# Fitting a nanobody to an enoyl-CoA hydratase/isomerase

The starting design is a nanobody that lays its CDR3 loop along a strand of the target, an enoyl-CoA hydratase/isomerase family protein from Chloroflexota, while CDR1 rests against a helix. All structures and binding effects here are computed rather than measured.

Target: MTTDKLLLTMDKDGIATITFNRPERRNALDTEAMVAFAEAVVALTTVERLRAVIVTGAGTTAFCSGADLHDMSQRPTEGDAAEMVTRMGMALLALERLPVPVIAAINGYALGGGSEIALACDLRIVDEAAQFGLVHLRRGLIPGWGGGNGCCGWSATRRR

Starting nanobody: QVQLQESGGGLVQAGGSLRLSCAASGRTFSLATMGWFRQAPGKEREFVAAVNIYDGSTYYADSVKGRFTISRDNAKNTVFLQMNSLKPEDTAVYYCAGAPVILEEMGDYLFDYWGKGTQVTVSS

This is the structural model for those sequences.
């Protein structure tokens, strides 16, 4: 499935970038974007020249605000919601298991499931534009974002 | 696994046309970049054309610009290479290639999936 809500790019040096691309919705993940994310992670497991993965958001406002709550309200059964939670959980586990460094380039707010995605990465680097309240990161410390703050999270698969 | 299958090769007289097809099949993800390479006997494999599936951007080697056109059918996971004004120097095995990522450079080492190739022979 091809969508512009999530982009997977790779340079000649083997550095892949996953970009959440709904900046007008603070990079929230609707169903289509969640499927695209899971597919992107699976695709990266097949790329032998892969050297590192960067996960980031488009624009300057948000990294990822988590599940699109409007989209989630359109799901009439618990089976549909459970499928999406499972899909995202398996995708985050696969991301954590990639045999290369996975870096969250946090360009803005990371909320709910977005913070869980950032925590699934090996390293988190906070952009200077998102620095407010995070001055210690400029000195080499990379904070972990709290997971499971009450949104449709994927914390069941998160590593601490 | 993704598999690529070429078709449409054959023998054609100089000045003629051929249309190559490459169908992608397999599991779980789409290819974001698809394209064509070719290899004449005794030469290194060289880039011919590629298309980025997301935005439709196309790329051509200088030797084929204006004569070859790459196009896509995303519903069928298929790309086509329309080859017009064919010359004897276009004689080669043509390979379909794919990558699950968007590529900005078209070196053959950047593509992850390859077809078995189809022979194009242009007679003088």
């Amino acid at each position: 499935m091809t969508t512009d809500k999530l982009l997977l790019t790779m340079d000649k040096d083997g550095i892949a970038t996953i970009t959440f691309n709904r900046p007008e919705r603070r990079n929230a993940l609707d169903t289509e974007a969640m499927v695209a994310f899971a597919e992107a992670v699976v695709a990266l497991t097949t790329v032998e020249r892969l050297r590192a993965v960067i996960v980031t958001g488009a624009g300057t406002t948000a990294f990822c605000s988590g599940a699109d709550l409007h989209d989630m309200s359109q799901r009439p059964t618990e089976g549909d919601a459970a499928e999406m939670v499972t899909r995202m959980g398996m995708a985050l586990l696969a991301l954590e298991r990639l045999p290369v460094p996975v870096i969250a380039a946090i360009n803005g707010y990371a909320l709910g499931g977005g913070s869980e995605i950032a925590l699934a990465c090996d390293l988190r680097i906070v952009d200077e534009a998102a620095q407010f309240g995070l001055v210690h990161l400029r000195r080499g410390l990379i904070p972990g974002w709290g997971g499971g703050n009450g949104c449709c999270g994927w914390s069941a698969t998160r590593r601490r | 696994q993704v598999q690529l299958q070429e078709s449409g090769g054959g023998l054609v007289q100089a000045g003629g046309s051929l249309r190559l097809s490459c169908a992608a099949s397999g599991r779980t993800f789409s290819l974001a970049t698809m394209g064509w390479f070719r290899q004449a006997p005794g030469k290194e494999r060289e880039f011919v054309a590629a298309v980025n599936i997301y935005d439709g951007s196309t790329y051509y080697a200088d030797s084929v610009k204006g004569r070859f056109t790459i196009s896509r059918d995303n519903a069928k996971n298929t790309v086509f290479l329309q080859m017009n004004s064919l010359k004897p120097e276009d004689t080669a095995v043509y390979y379909c290639a794919g990558a699950p990522v968007i590529l900005e450079e078209m070196g053959d080492y950047l593509f992850d999936y390859w077809g078995k190739g189809t022979q194009v022979t242009v007679s003088s």

Numbering is sequential along each chain, not by an antibody scheme. In CDR3, Val101 lies against target Leu8, Thr9 and Met10, while Ile102 forms backbone hydrogen bonds with that strand. In CDR1, Phe29 covers target Val42, Ala43 and Thr46. Every mutation is made in the nanobody, starting from the best design so far, the baseline.

## 1. Positions 29 and 101

What happens if we change phenylalanine 29 to serine and valine 101 to tyrosine? Predicted binding is reduced, and the baseline stays. Serine removes the ring beside target Ala43, while tyrosine brings bulk and a hydroxyl toward target Leu8 and Met10. The mutant cannot be placed reliably, so either could be responsible.

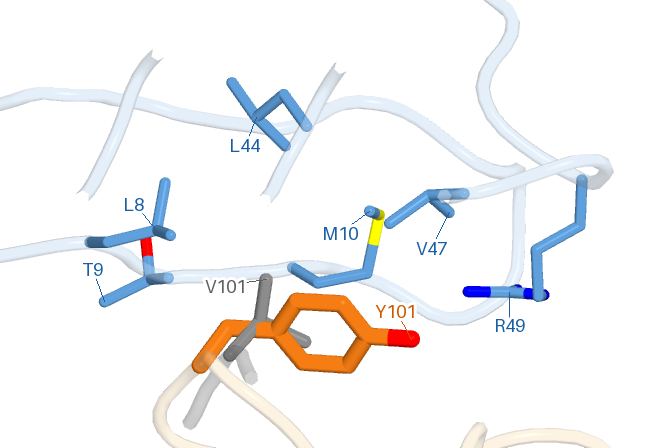
Valine 101 to tyrosine near target Leu8 and Met10, with the old side chain gray, the new one orange and target residues blue. These views use one predicted model apiece and draw its polar contacts as dashes; a bond that most other predictions lack is treated as absent in the text.

## 2. Positions 53 and 102

How about isoleucine 53 to leucine with isoleucine 102 to tyrosine? Predicted binding is much weaker. Binder Ile53 only grazes target Thr2, whereas Ile102 pairs with the target strand. A large ring may disturb that pairing, though no dependable structure shows it.

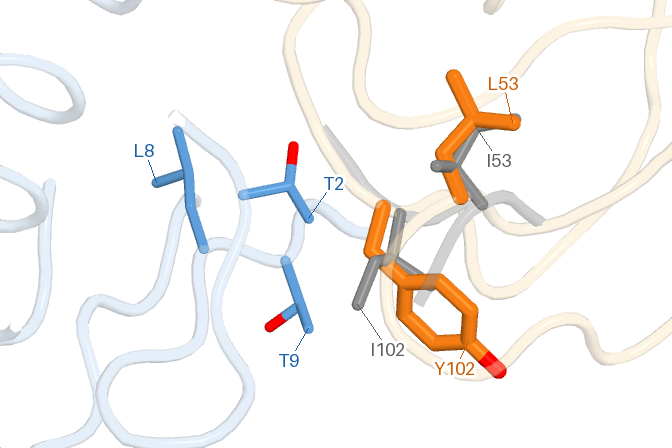
Isoleucine 102 to tyrosine and isoleucine 53 to leucine, with target Thr2, Leu8 and Thr9.

## 3. Positions 29 and 100

What do phenylalanine 29 to tyrosine and proline 100 to phenylalanine do? They are computed to be strongly unfavorable. Both original residues touch target Ala43, so enlarging them may crowd the helix, and losing proline may loosen CDR3. The mutant's placement is uncertain.

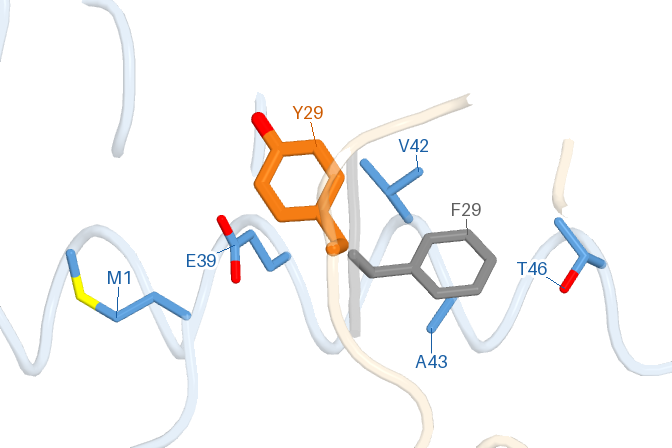
Phenylalanine 29 to tyrosine, overlaid on the baseline pose near target Val42, Ala43 and Thr46.

## 4. Positions 101 and 113

What follows from valine 101 to proline and tyrosine 113 to arginine? Predicted binding is greatly reduced, with no clear docking arrangement. Proline may distort the backbone beside the paired strand, and arginine may fail to replace the tyrosine's hydrogen bond to target Thr46.

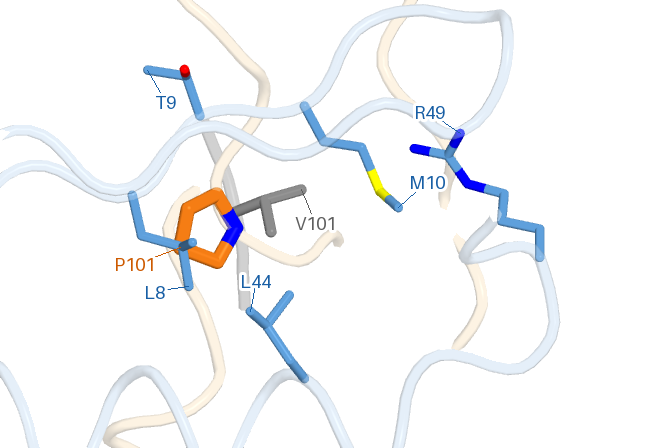
Valine 101 to proline, overlaid on the baseline pose near target Leu8, Thr9 and Met10.

## 5. Positions 53 and 112

How do isoleucine 53 to glutamate and aspartate 112 to leucine fare? The pair is predicted to be highly deleterious. Leucine might seem to suit the aspartate's nonpolar neighbor, target Val47, and binder Ile53 hardly meets the target. The old contacts offer no explanation, and the new ones are uncertain.

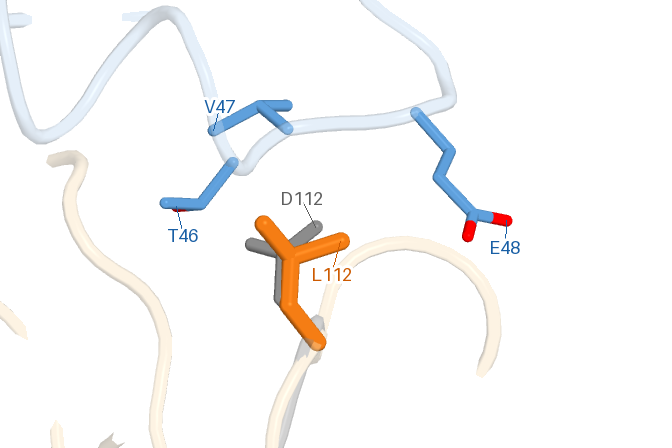
Aspartate 112 to leucine, overlaid on the baseline pose near target Thr46, Val47 and Glu48.

## 6. Positions 53 and 101

What about isoleucine 53 to serine with valine 101 to phenylalanine? Predicted binding is improved, and this mutant becomes the baseline. Binder Phe101 keeps valine's strand contacts and also reaches target Leu44 and Val47, plausibly filling a hydrophobic space between strand and helix. Binder Ser53 settles against target Thr2, so neither mutation earns sole credit.

Elsewhere, binder Asp112 gains a salt bridge to target Arg49, while binder Ile102 picks up target Leu7 but loses its backbone bond to Met10.

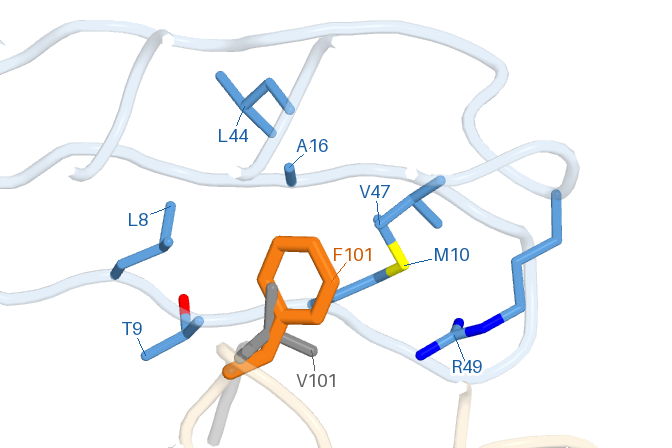
Valine 101 to phenylalanine among target Leu8, Met10, Leu44 and Val47.

## 7. Positions 101, 102 and 113

Where do phenylalanine 101 to serine, isoleucine 102 to asparagine and tyrosine 113 to threonine take us? Predicted binding is far weaker, and the pose is unresolved. Polar replacements probably sacrifice hydrophobic contact with target Leu7, Leu8, Met10 and Leu44, while threonine may be too short to reach target Thr46.

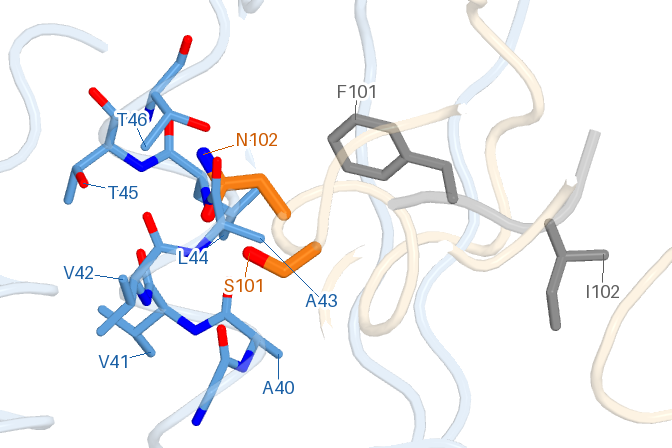
Phenylalanine 101 to serine and isoleucine 102 to asparagine, overlaid on the baseline pose, with target Glu39 through Thr46.

## 8. Positions 30, 102 and 112

What would you expect from serine 30 to leucine, isoleucine 102 to leucine and aspartate 112 to glutamate? Together they are computed to be very unfavorable. The serine's hydrogen bond to the backbone of target Met1 is probably lost, and the subtler swaps may upset the fit at target Leu7 and Arg49. No trustworthy pose separates these possibilities.

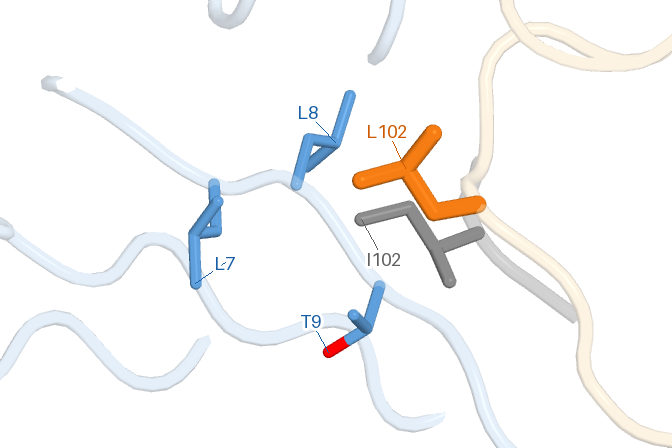
Isoleucine 102 to leucine beside target Leu7, Leu8 and Thr9.

## 9. Positions 54 and 103

How does the design respond to tyrosine 54 to isoleucine and leucine 103 to tryptophan? Predicted binding is sharply reduced. Isoleucine removes a ring resting on target Asp4 and Leu7, and tryptophan may lack room where leucine brushes target Met10 and Arg49. How this mutant sits remains unclear.

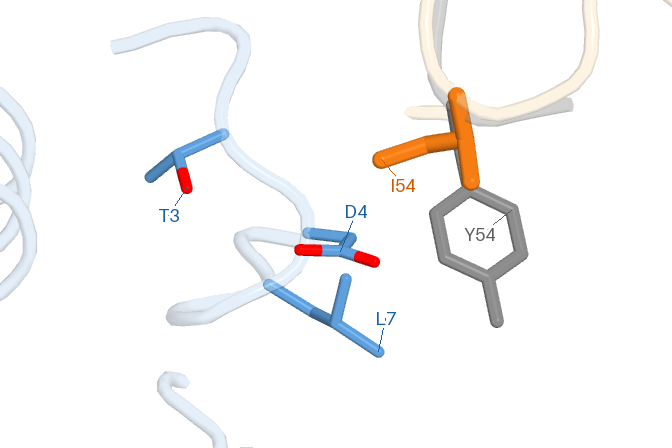
Tyrosine 54 to isoleucine, overlaid on the baseline pose near target Thr3, Asp4 and Leu7.

## 10. Positions 29 and 105

And phenylalanine 29 to leucine with glutamate 105 to proline? This mutant is predicted to be strongly deleterious and finds no convincing placement. Leucine may cover less of the target helix around Ala43. The glutamate only skims target Lys12, so any harm from proline more likely involves the shape of CDR3.

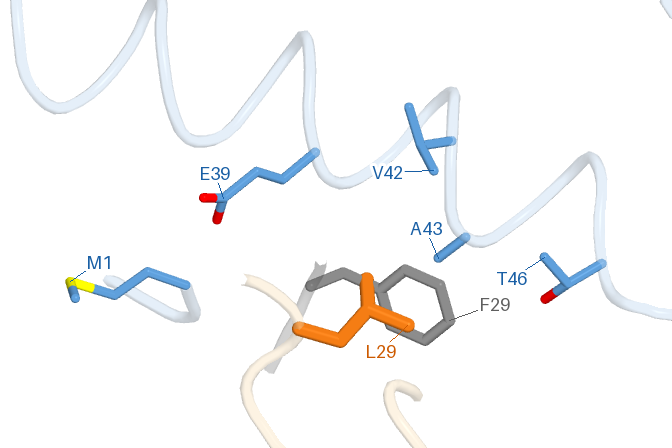
Phenylalanine 29 to leucine near target Glu39, Val42, Ala43 and Thr46.

## 11. Positions 29, 105 and 112

What comes of phenylalanine 29 to tyrosine, glutamate 105 to glutamine and aspartate 112 to glutamate? Predicted binding is much weaker. The nanobody shifts, and its Tyr29 hydrogen-bonds to target Glu39 but leaves Val42, Ala43 and Thr46. Binder Gln105 meets target Lys12, while binder Glu112 lacks the salt bridge to target Arg49. The new contacts apparently do not repay the losses.

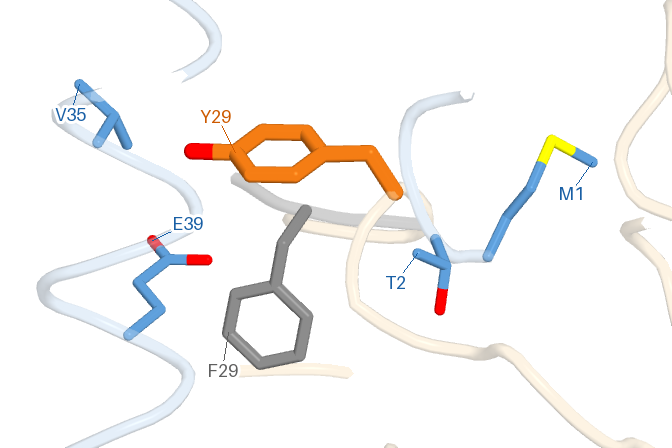
Phenylalanine 29 to tyrosine near target Met1 and Glu39, with the old binder overlaid on the new pose.

## 12. Positions 29 and 110

What happens with phenylalanine 29 to serine and leucine 110 to tryptophan? Predicted binding is stronger, giving a new baseline. The pose shifts, and where leucine touched target Lys12 and bonded to Arg49, tryptophan spreads across Met10, Gly14, Val47 and Arg49. Its broad ring plausibly buries more nonpolar surface.

Binder Ser29 trades the helix contacts for a backbone hydrogen bond with target Thr2. Binder Arg27 forms a salt bridge with target Glu39, and binder Ile102 regains its bond to target Met10, although binder Ser30 releases target Met1. Ser29 also appears in mutant 1, so its company seems to matter.

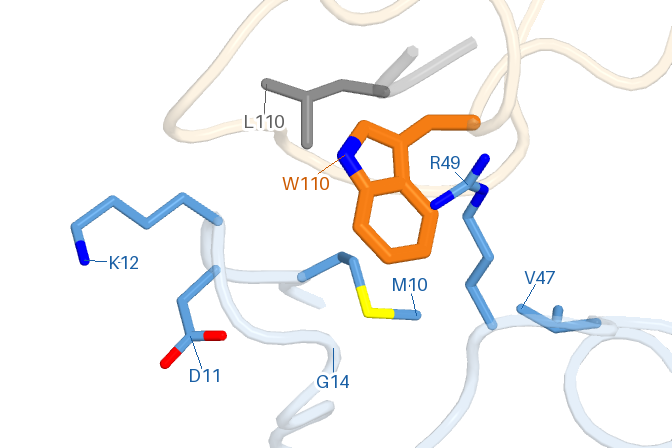
Leucine 110 to tryptophan among target Met10, Gly14, Val47 and Arg49.

## 13. Positions 28, 101 and 103

How do threonine 28 to serine, phenylalanine 101 to tryptophan and leucine 103 to isoleucine fare? They are computed to be highly unfavorable, leaving the pose in doubt. Binder Thr28 has no lasting target contact. Tryptophan may overfill the space between target Leu8 and Leu44, or isoleucine may fit target Met10 less well.

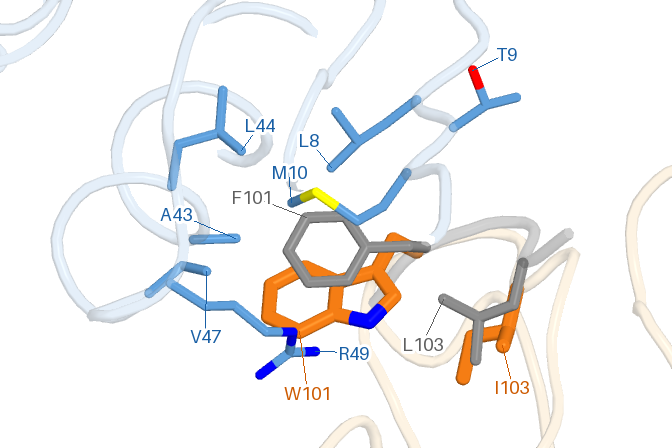
Phenylalanine 101 to tryptophan and leucine 103 to isoleucine, with target Leu8, Met10 and Leu44.

## 14. Positions 52, 53 and 106

What would you expect from asparagine 52 to isoleucine, serine 53 to phenylalanine and methionine 106 to phenylalanine? The set is predicted to be beneficial and joins the baseline. Binder Phe53 rests on target Met1, which serine only grazed, while binder Glu104 loses a backbone bond to target Met10. A ring against methionine is a plausible gain, but the other mutations, without consistent target contacts before or after, could contribute indirectly.

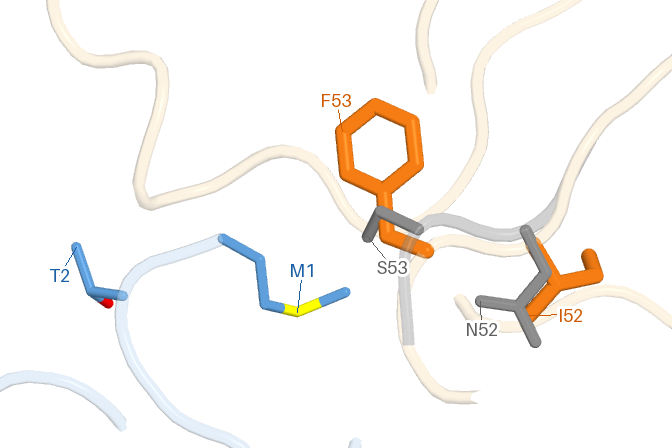
Serine 53 to phenylalanine and asparagine 52 to isoleucine, with target Met1 and Thr2.

## 15. Positions 30, 103 and 109

What about serine 30 to lysine, leucine 103 to phenylalanine and tyrosine 109 to methionine? Predicted binding is greatly reduced, so the baseline stands. Lysine might suit nearby target Glu39, but phenylalanine may crowd target Met10, and methionine removes the ring against target Arg49. No reliable structure settles the cause.

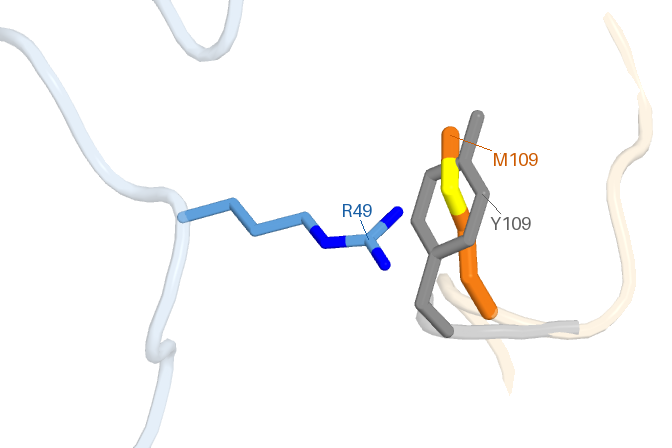
Tyrosine 109 to methionine beside target Arg49.

## What this target wants

The best design is mutant 14, with a confidently modelled interface and far stronger predicted binding than the start. Its substitutions are Ser29, Ile52, Phe53, Phe101, Phe106 and Trp110.

Final nanobody: QVQLQESGGGLVQAGGSLRLSCAASGRTSSLATMGWFRQAPGKEREFVAAVIFYDGSTYYADSVKGRFTISRDNAKNTVFLQMNSLKPEDTAVYYCAGAPFILEEFGDYWFDYWGKGTQVTVSS

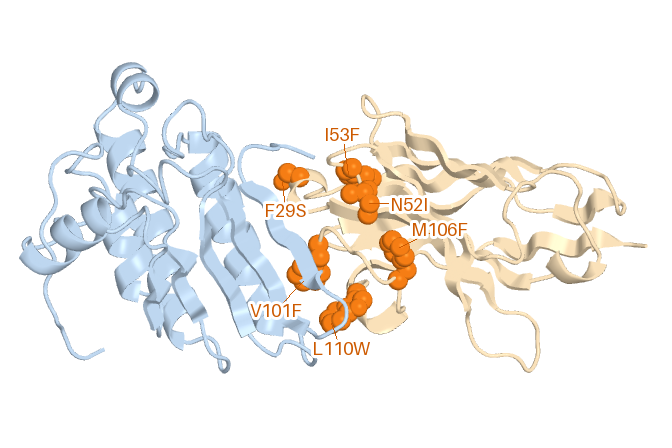
The final complex, with the target pale blue, the binder pale orange and side chains differing from the start as orange spheres.

The predictions favor a CDR3 that pairs with the target strand and covers the hydrophobic surface beside it. Binder Ile102 supplies backbone bonds to target Leu8 and Met10, while the aromatic Phe101 and Trp110 both span target Met10 and Val47. Around them, binder Leu103 meets target Met10, and the binder rings Phe53, Tyr54 and Tyr109 cover target Met1, Leu7 and Arg49, respectively. A small serine is accepted at binder position 29 alongside Trp110.

The predictions disfavor mutants carrying serine, proline, tyrosine or tryptophan at 101, replacing Ile102 or Leu103, or adding proline to CDR3. Because every mutant combines mutations, these preferences for individual positions remain inferences.